# Fitting a nanobody to a protein adenylyltransferase

How can one binder cover a greasy patch while also satisfying the charges and backbone groups around it? This site on a protein adenylyltransferase from Methanomicrobiales poses that problem. Its helices and strands present leucine, valine and isoleucine close to acidic and basic side chains, which are costly to bury without a partner.

All structures and binding effects here come from a computer model of the interface, not from measurement.

Target sequence: MTESQSIKEDVLAKLKVHLPELRERFGIETIGIFGSVSRGEDRPESDVDVLYTFRPGESTLANLVSLGAYLEELFGRKVDLIAERSLSPYIRSEVIAEVVMI

Starting nanobody: DVQLVESGGGLVQPGGSLRLSCAASGRTDSILEMGWFRQAPGKEREFVVAIFWEGSDDDAVSLEGRFTISRDNAKNTVYLQINSLRPEDTAVYYCASMLSFRVELLVRPEGYDYWGQGTLVTVSS

Co-folded model of the target and the binder:
């Protein structure tokens, strides 16, 4: 039936299962996906766009690098991490409308 | 969205030190990391140092210990301190800002969204 199937549901399931670890190890407060994966329009080469926030005091380079490496291994895809505060005004409303938060 | 202006380049003697400045303006609240790259004639841009915008001064990654980075949040400015200068440090030094993070691009130019004009550092031989 579906030959090139979106990884959306797999990514969301993995995020849900691993959320306690993401919070505990990396200081994540909120996390979700947007972009082509969230819309189910991803191709095999698509990156996974992740929108995140850290708990107060947890916003460090070490946590960000570790989170990125962890998610790339978890999804088997390259991951683009975007902090909510870093969203371009041009795309912010579109991102917020399509983001799937866990 | 973000504008970056470097200054502080010039001619220096081997073994000397130099401090470069990069002033950021515009949507500086969107910046995740600030970094310095350099490009010598005939070479590709090379990573020098970066600092996490929200973190402490210790939250930085550097090519080597001769390069340190600091910031002045009140002025939206980062500084590159270059010590023990060598002739091979001669290059145009560029400031860059990263607004989204991909771990494999931390030290690569492709990971940085906005760039300054560059400032020339010449170390006499």
């Amino acid at each position: 039936m579906t030959e090139s199937q979106s990884i959306k549901e797999d990514v969301l399931a993995k995020l849900k299962v691993h959320l306690p670890e993401l919070r505990e190890r990396f200081g994540i407060e909120t996390i979700g996906i947007f972009g082509s994966v969230s819309r189910g329009e991803d191709r095999p080469e698509s990156d996974v766009d992740v929108l995140y926030t850290f708990r107060p005091g947890e916003s460090t380079l070490a946590n960000l690098v570790s989170l990125g490496a962890y998610l790339e291994e978890l999804f088997g895809r390259k991951v683009d991490l975007i902090a909510e505060r870093s969203l371009s005004p041009y795309i912010r409303s579109e991102v917020i409308a399509e983001v799937v938060m866990i | 969205d973000v504008q970056l202006v470097e200054s502080g380049g010039g001619l220096v003697q081997p073994g000397g030190s130099l401090r470069l400045s990069c002033a950021a303006s515009g949507r500086t609240d969107s910046i995740l990391e600030m970094g310095w790259f350099r490009q010598a004639p005939g070479k590709e841009r090379e990573f020098v140092v970066a600092i996490f915008w929200e973190g402490s001064d210790d939250d930085a990654v550097s090519l080597e210990g001769r390069f340190t980075i600091s910031r002045d949040n009140a002025k939206n400015t980062v500084y590159l301190q270059i010590n023990s200068l060598r002739p091979e440090d001669t290059a145009v030094y560029y400031c860059a800002s990263m607004l989204s993070f991909r771990v494999e691009l931390l030290v690569r130019p492709e990971g940085y969204d906005y760039w300054g004009q560059g400032t020339l550092v010449t170390v006499s031989s």

Numbering is sequential along each chain and follows no antibody scheme. Each candidate makes one replacement in the nanobody's binding loops (CDR1, CDR2 or CDR3) and is compared with the baseline, the best design so far.

## 1. Glu104Tyr

In the starting nanobody, Glu104 of CDR3 rests against the target's Lys78 and lies near its Glu72, another negative charge. With tyrosine here, the modelled interaction gets much stronger, and this candidate becomes the baseline.

Tyr104 keeps the Lys78 contact and hydrogen-bonds to target Asp47. Nearby, binder Arg102 loses its salt bridge to Asp47 and binder Val103 meets Glu72, while binder Phe52 trades target Leu61 for Leu64. Relief of charge repulsion and the new hydrogen bond probably both contribute.

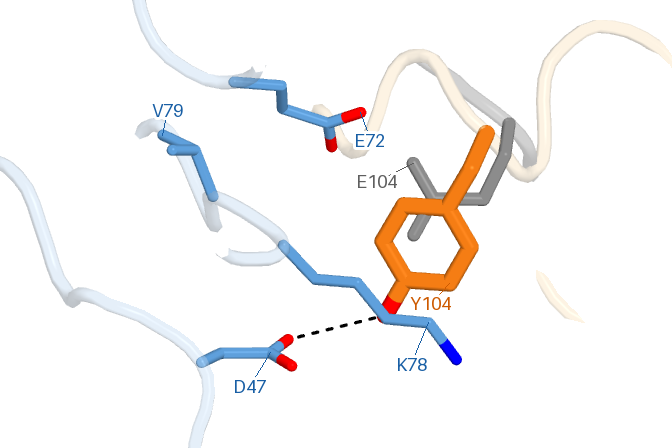
Glu104Tyr, with the old side chain in gray, the new one in orange, and target Asp47, Glu72, Lys78 and Val79 in blue. Each close-up shows one of several predicted models, with close polar atoms joined by dashes; a bond that most other predictions lack is treated as absent in the text.

## 2. Ile31Gln

Ile31 in CDR1 hydrogen-bonds through its backbone to target Arg85. Replacing it with glutamine makes predicted affinity fall sharply.

The model finds no reliable placement for this candidate. Glutamine has the same backbone groups, so that bond alone does not explain the loss; isoleucine may help shape the loop.

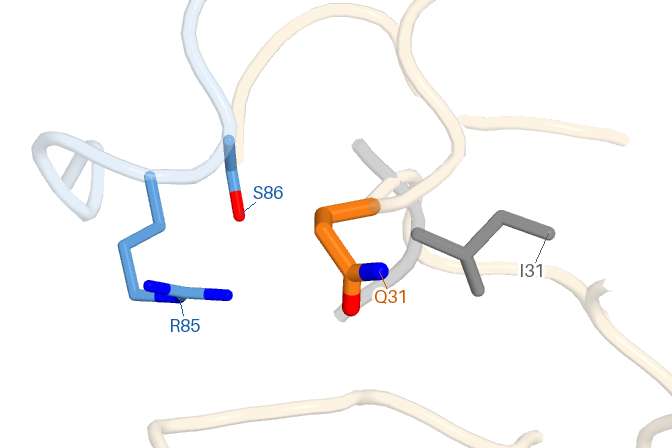
Ile31Gln beside target Arg85 and Ser86.

## 3. Ser100Gly

Glycine removes the side chain of CDR3's Ser100, which hydrogen-bonds to target Asp80 and sits against Ile82. The candidate scores far below the baseline.

Gly100 only grazes target Asp80, Leu81 and Ile82, and binder Glu54 loses a hydrogen bond to target Ser59. The missing bond to Asp80 is a likely cause, perhaps compounded by a more flexible loop.

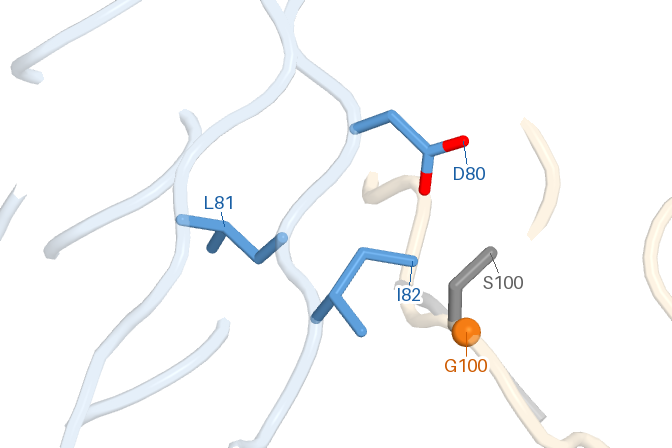
Ser100Gly with target Asp80, Leu81 and Ile82.

## 4. Tyr104Phe

The binder's Tyr104 touches target Lys78 and hydrogen-bonds to Asp47. Phenylalanine keeps the ring but omits the hydroxyl, a change predicted to weaken binding greatly.

No dependable pose emerges. Since only the hydroxyl differs, its bond to Asp47 appears to matter, and an uncharged ring alone is not enough.

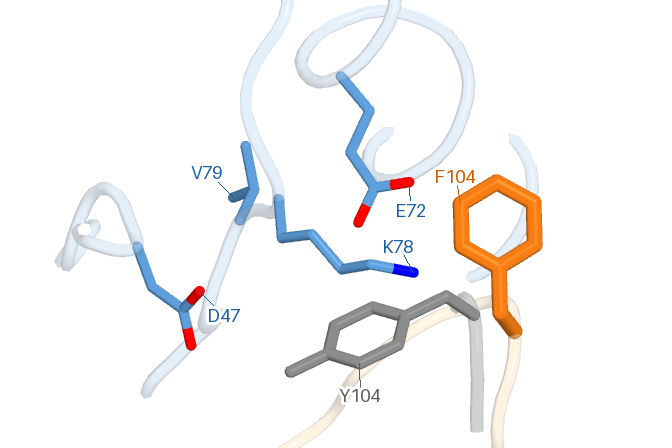
Tyr104Phe among target Asp47, Glu72, Lys78 and Val79.

## 5. Ser100Thr

Threonine adds a methyl group to binder Ser100, which contacts target Ile82 and hydrogen-bonds to Asp80. Predicted affinity is much lower.

Thr100 lies against both residues, but the hydrogen bond is gone, and new contacts elsewhere, including binder Val103 with target Val65, do not compensate. The branch may turn the hydroxyl away. As with glycine, losing the Asp80 bond accompanies a large drop.

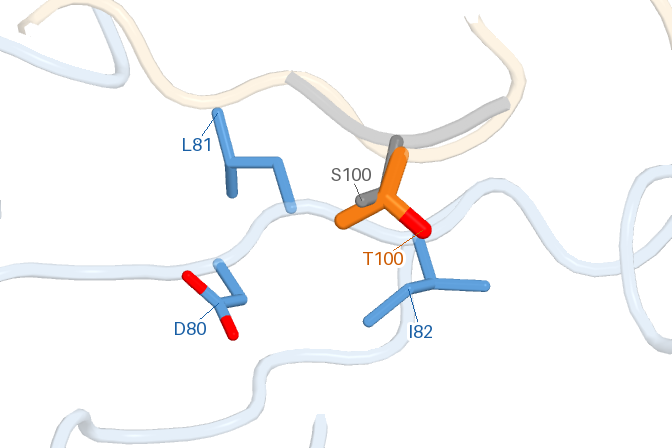
Ser100Thr next to target Asp80, Leu81 and Ile82.

## 6. Ser30Gln

Ser30 in CDR1 nestles against target Ser86 and bonds to it through the binder's backbone. With the longer glutamine, the modelled interaction gets much weaker.

The model cannot settle on a bound arrangement. Such a close backbone approach may leave little room for a long side chain.

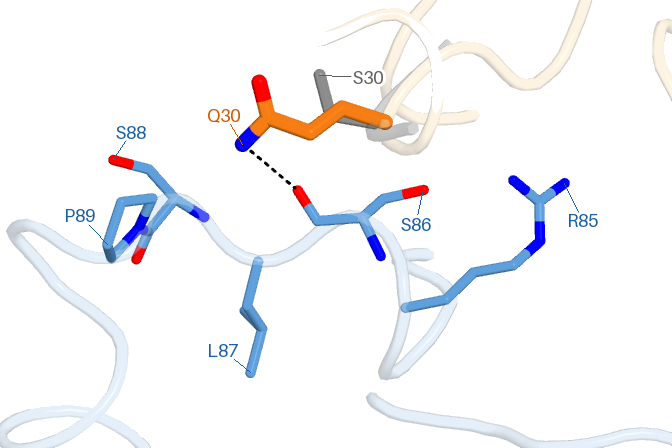
Ser30Gln and the target stretch from Arg85 to Pro89.

## 7. Leu32Phe

Leu32 in CDR1 makes a hydrophobic contact with target Leu64. The candidate carrying phenylalanine here scores far below the baseline.

Its placement is too uncertain to assign contacts. Both residues are nonpolar, so shape is the likelier problem: a broad, rigid ring may not fit where leucine does.

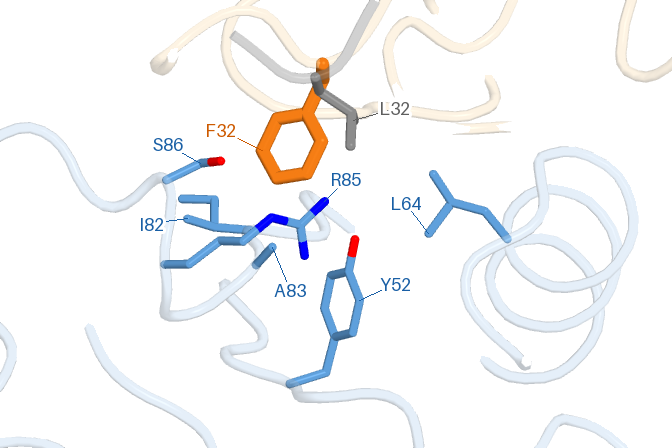
Leu32Phe with target residues including Tyr52, Leu64 and Ile82.

## 8. Asp59Arg

Asp59 in CDR2 touches target Leu61 and hydrogen-bonds to its backbone. Arginine reverses the charge, and predicted affinity falls.

Arg59 makes only glancing contact with Leu61, without the hydrogen bond. Aspartate can accept a bond from a backbone NH, whereas arginine's side chain is a donor, which plausibly explains the loss.

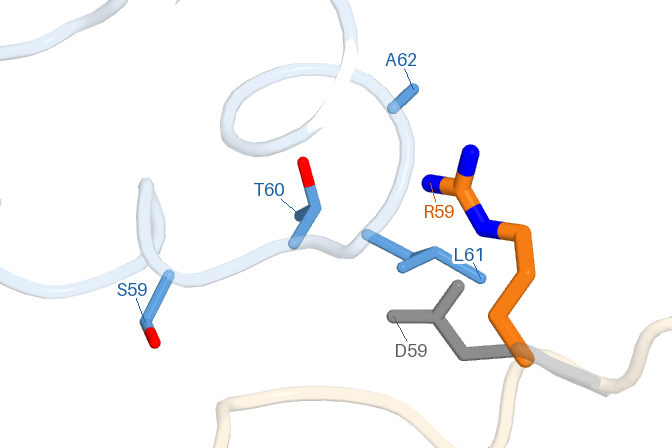
Asp59Arg near target Ser59, Thr60, Leu61 and Ala62.

## 9. Arg102Val

In the baseline, Arg102 of CDR3 lies against target Asp80 and forms a salt bridge with it. A valine replacement is predicted to weaken binding substantially.

The model offers no trustworthy complex. Short and uncharged, valine cannot make the salt bridge, which probably deprives Asp80 of an important partner.

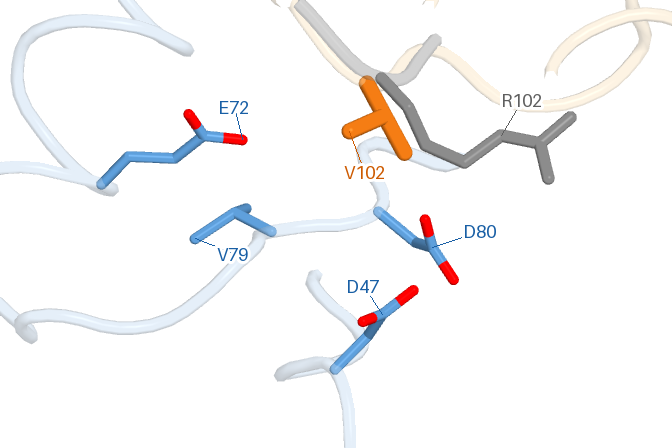
Arg102Val with target Asp47, Glu72, Val79 and Asp80.

## 10. Ser30Ala

Alanine strips the hydroxyl from binder Ser30, which touches target Ser86 and makes a backbone hydrogen bond to it. Predicted affinity is essentially unchanged, and the baseline keeps serine.

Ala30 preserves both interactions, while binder Phe52 regains contact with target Leu61. The hydroxyl seems dispensable, as expected when the backbone supplies the bond.

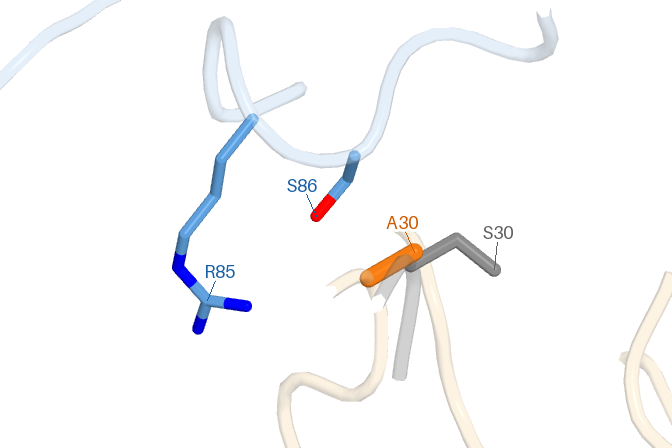
Ser30Ala alongside target Arg85 and Ser86.

## 11. Tyr104Lys

Lysine puts a flexible, positive side chain in place of binder Tyr104, the partner of target Asp47 and Lys78. The modelled interaction becomes far weaker.

No convincing pose is found. Although the target's Asp47 and Glu72 might attract lysine, its Lys78 could repel it, and the ring's flat surface is lost.

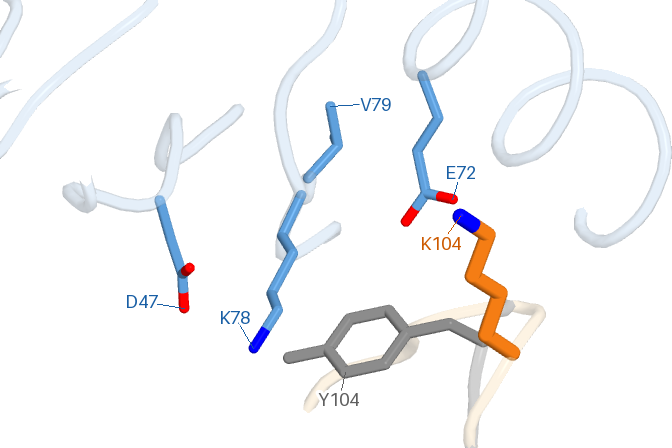
Tyr104Lys amid target Asp47, Glu72, Lys78 and Val79.

## 12. Ile31Asn

Asparagine replaces binder Ile31, whose backbone bonds to target Arg85. This candidate scores far below the baseline.

Its binding geometry is unresolved. Two polar amides of different lengths have now fared alike, suggesting that isoleucine's branched, hydrophobic side chain supports the conformation of CDR1.

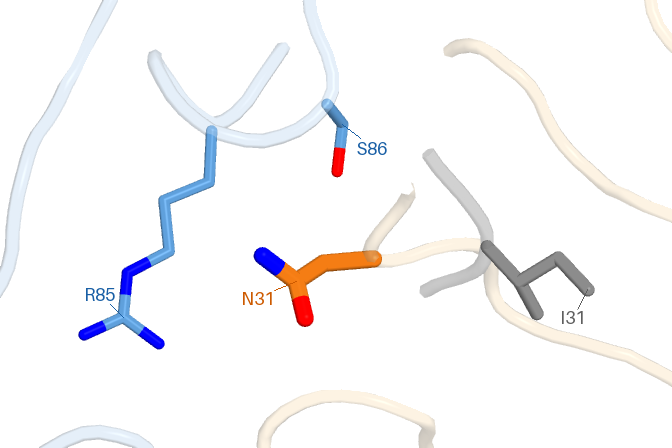
Ile31Asn near target Arg85 and Ser86.

## 13. Phe52Tyr

Phe52 in CDR2 rests on target Thr60 and Leu64, and tyrosine adds a hydroxyl to its ring. Predicted affinity rises, so the replacement joins Tyr104 in a new baseline.

The binder's Tyr52 keeps both contacts, also touches target Ser59 and Leu61, and hydrogen-bonds to Ser59. The gain likely comes from reaching a polar partner while still covering the hydrophobic patch.

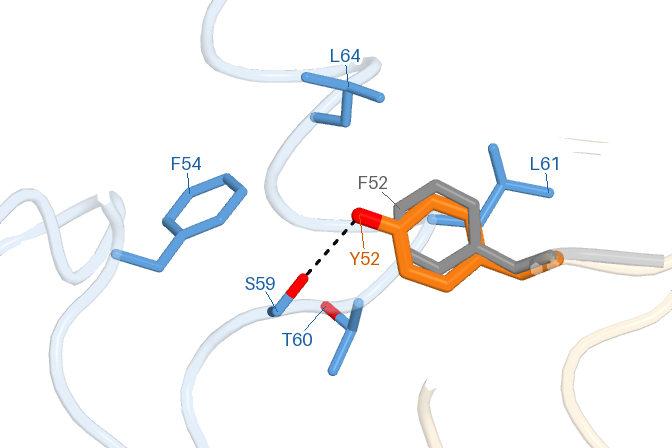
Phe52Tyr with target Phe54, Ser59, Thr60, Leu61 and Leu64.

## 14. Asp59Tyr

Binder Asp59 still contacts target Leu61 and bonds to its backbone. With tyrosine in its place, predicted affinity is far lower than in the new baseline.

The model cannot place this candidate with confidence. Like arginine, tyrosine is probably too large to reproduce aspartate's short reach to the backbone.

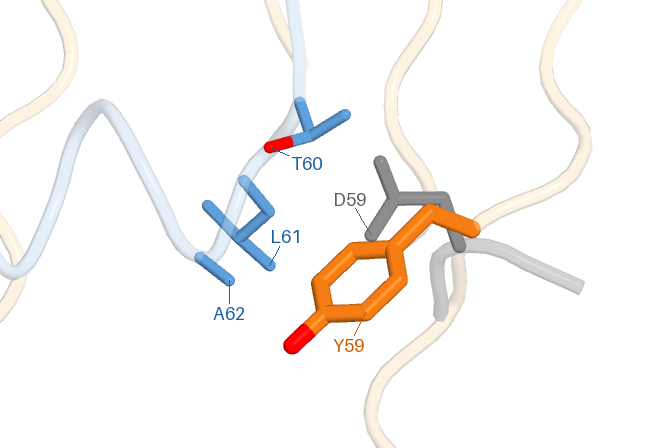
Asp59Tyr laid onto the earlier design's pose, with target Thr60, Leu61 and Ala62.

## 15. Tyr104Leu

Leucine offers a branched hydrocarbon where binder Tyr104 meets target Lys78 and bonds to Asp47. The replacement is predicted to weaken binding markedly.

There is no reliable structure to inspect. Together with phenylalanine and lysine, leucine suggests that this position needs a hydroxyl held toward Asp47 by a rigid ring.

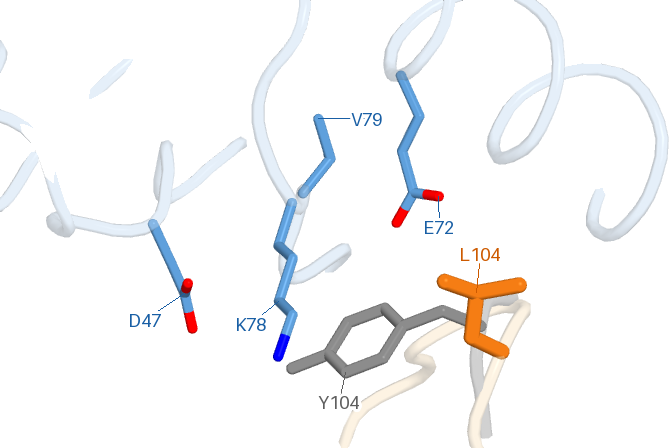
Tyr104Leu beside target Asp47, Glu72, Lys78 and Val79.

## 16. Ser30Thr

Threonine adds a small branch to binder Ser30, which sits against target Ser86 and bonds to it through the backbone. The candidate scores about level with the baseline, so serine stays.

Thr30 retains both interactions, although binder Arg27 loses its hydrogen bond to the Ser86 backbone and its contact with target Ser88. Position 30 apparently accepts small side chains, with glutamine exceeding the available room.

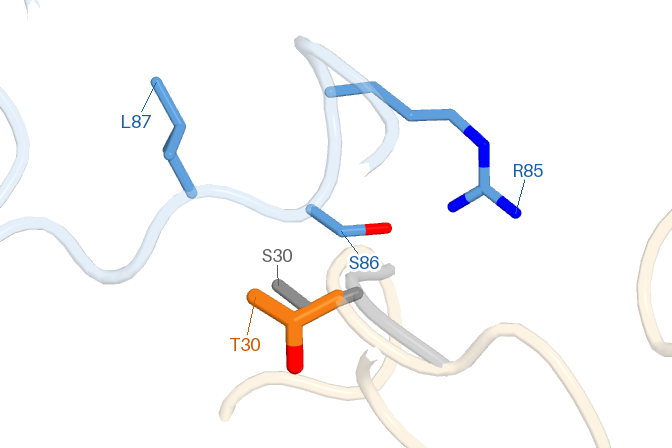
Ser30Thr with target Arg85, Ser86 and Leu87.

## What this target wants from a binder

The best design carries Glu104Tyr and Phe52Tyr. Its interface is confidently modelled, and its predicted affinity is much higher than that of the starting nanobody.

Final sequence: DVQLVESGGGLVQPGGSLRLSCAASGRTDSILEMGWFRQAPGKEREFVVAIYWEGSDDDAVSLEGRFTISRDNAKNTVYLQINSLRPEDTAVYYCASMLSFRVYLLVRPEGYDYWGQGTLVTVSS

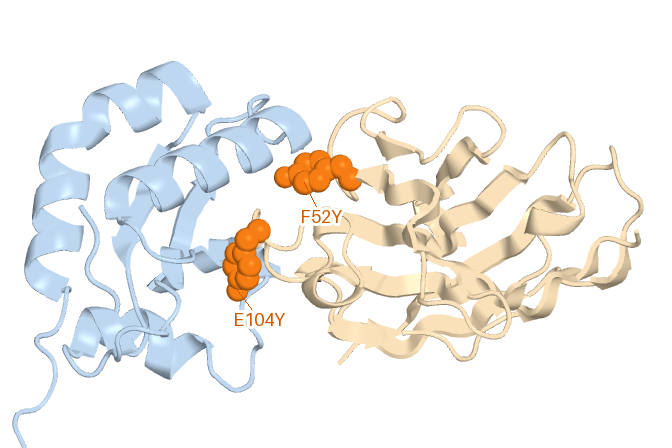
The whole final complex, with the target in pale blue, the binder in pale orange, and the Glu104Tyr and Phe52Tyr side chains as orange spheres.

The predictions favor tyrosine at binder positions 52 and 104, where it combines surface contact with a hydrogen bond, to target Ser59 and Asp47 respectively. They also favor closely matched polar partners: binder Ser100 and Arg102 for target Asp80, and binder Asp59 for the backbone of target Leu61.

In CDR1, which holds the target's Arg85 and Ser86 largely through backbone bonds, the model prefers a small residue at 30, isoleucine at 31 and leucine over phenylalanine at 32. Binder Phe101 covers target Leu64, Val65 and Leu81, and binder Glu54 pairs with target Arg85. Neither is varied, so their importance is inferred from contacts alone.

The predictions argue against charged or purely hydrophobic side chains at binder position 104, added bulk at 32 or 59, a long side chain at 30, polar amides at 31, and replacements that sacrifice either bond to target Asp80.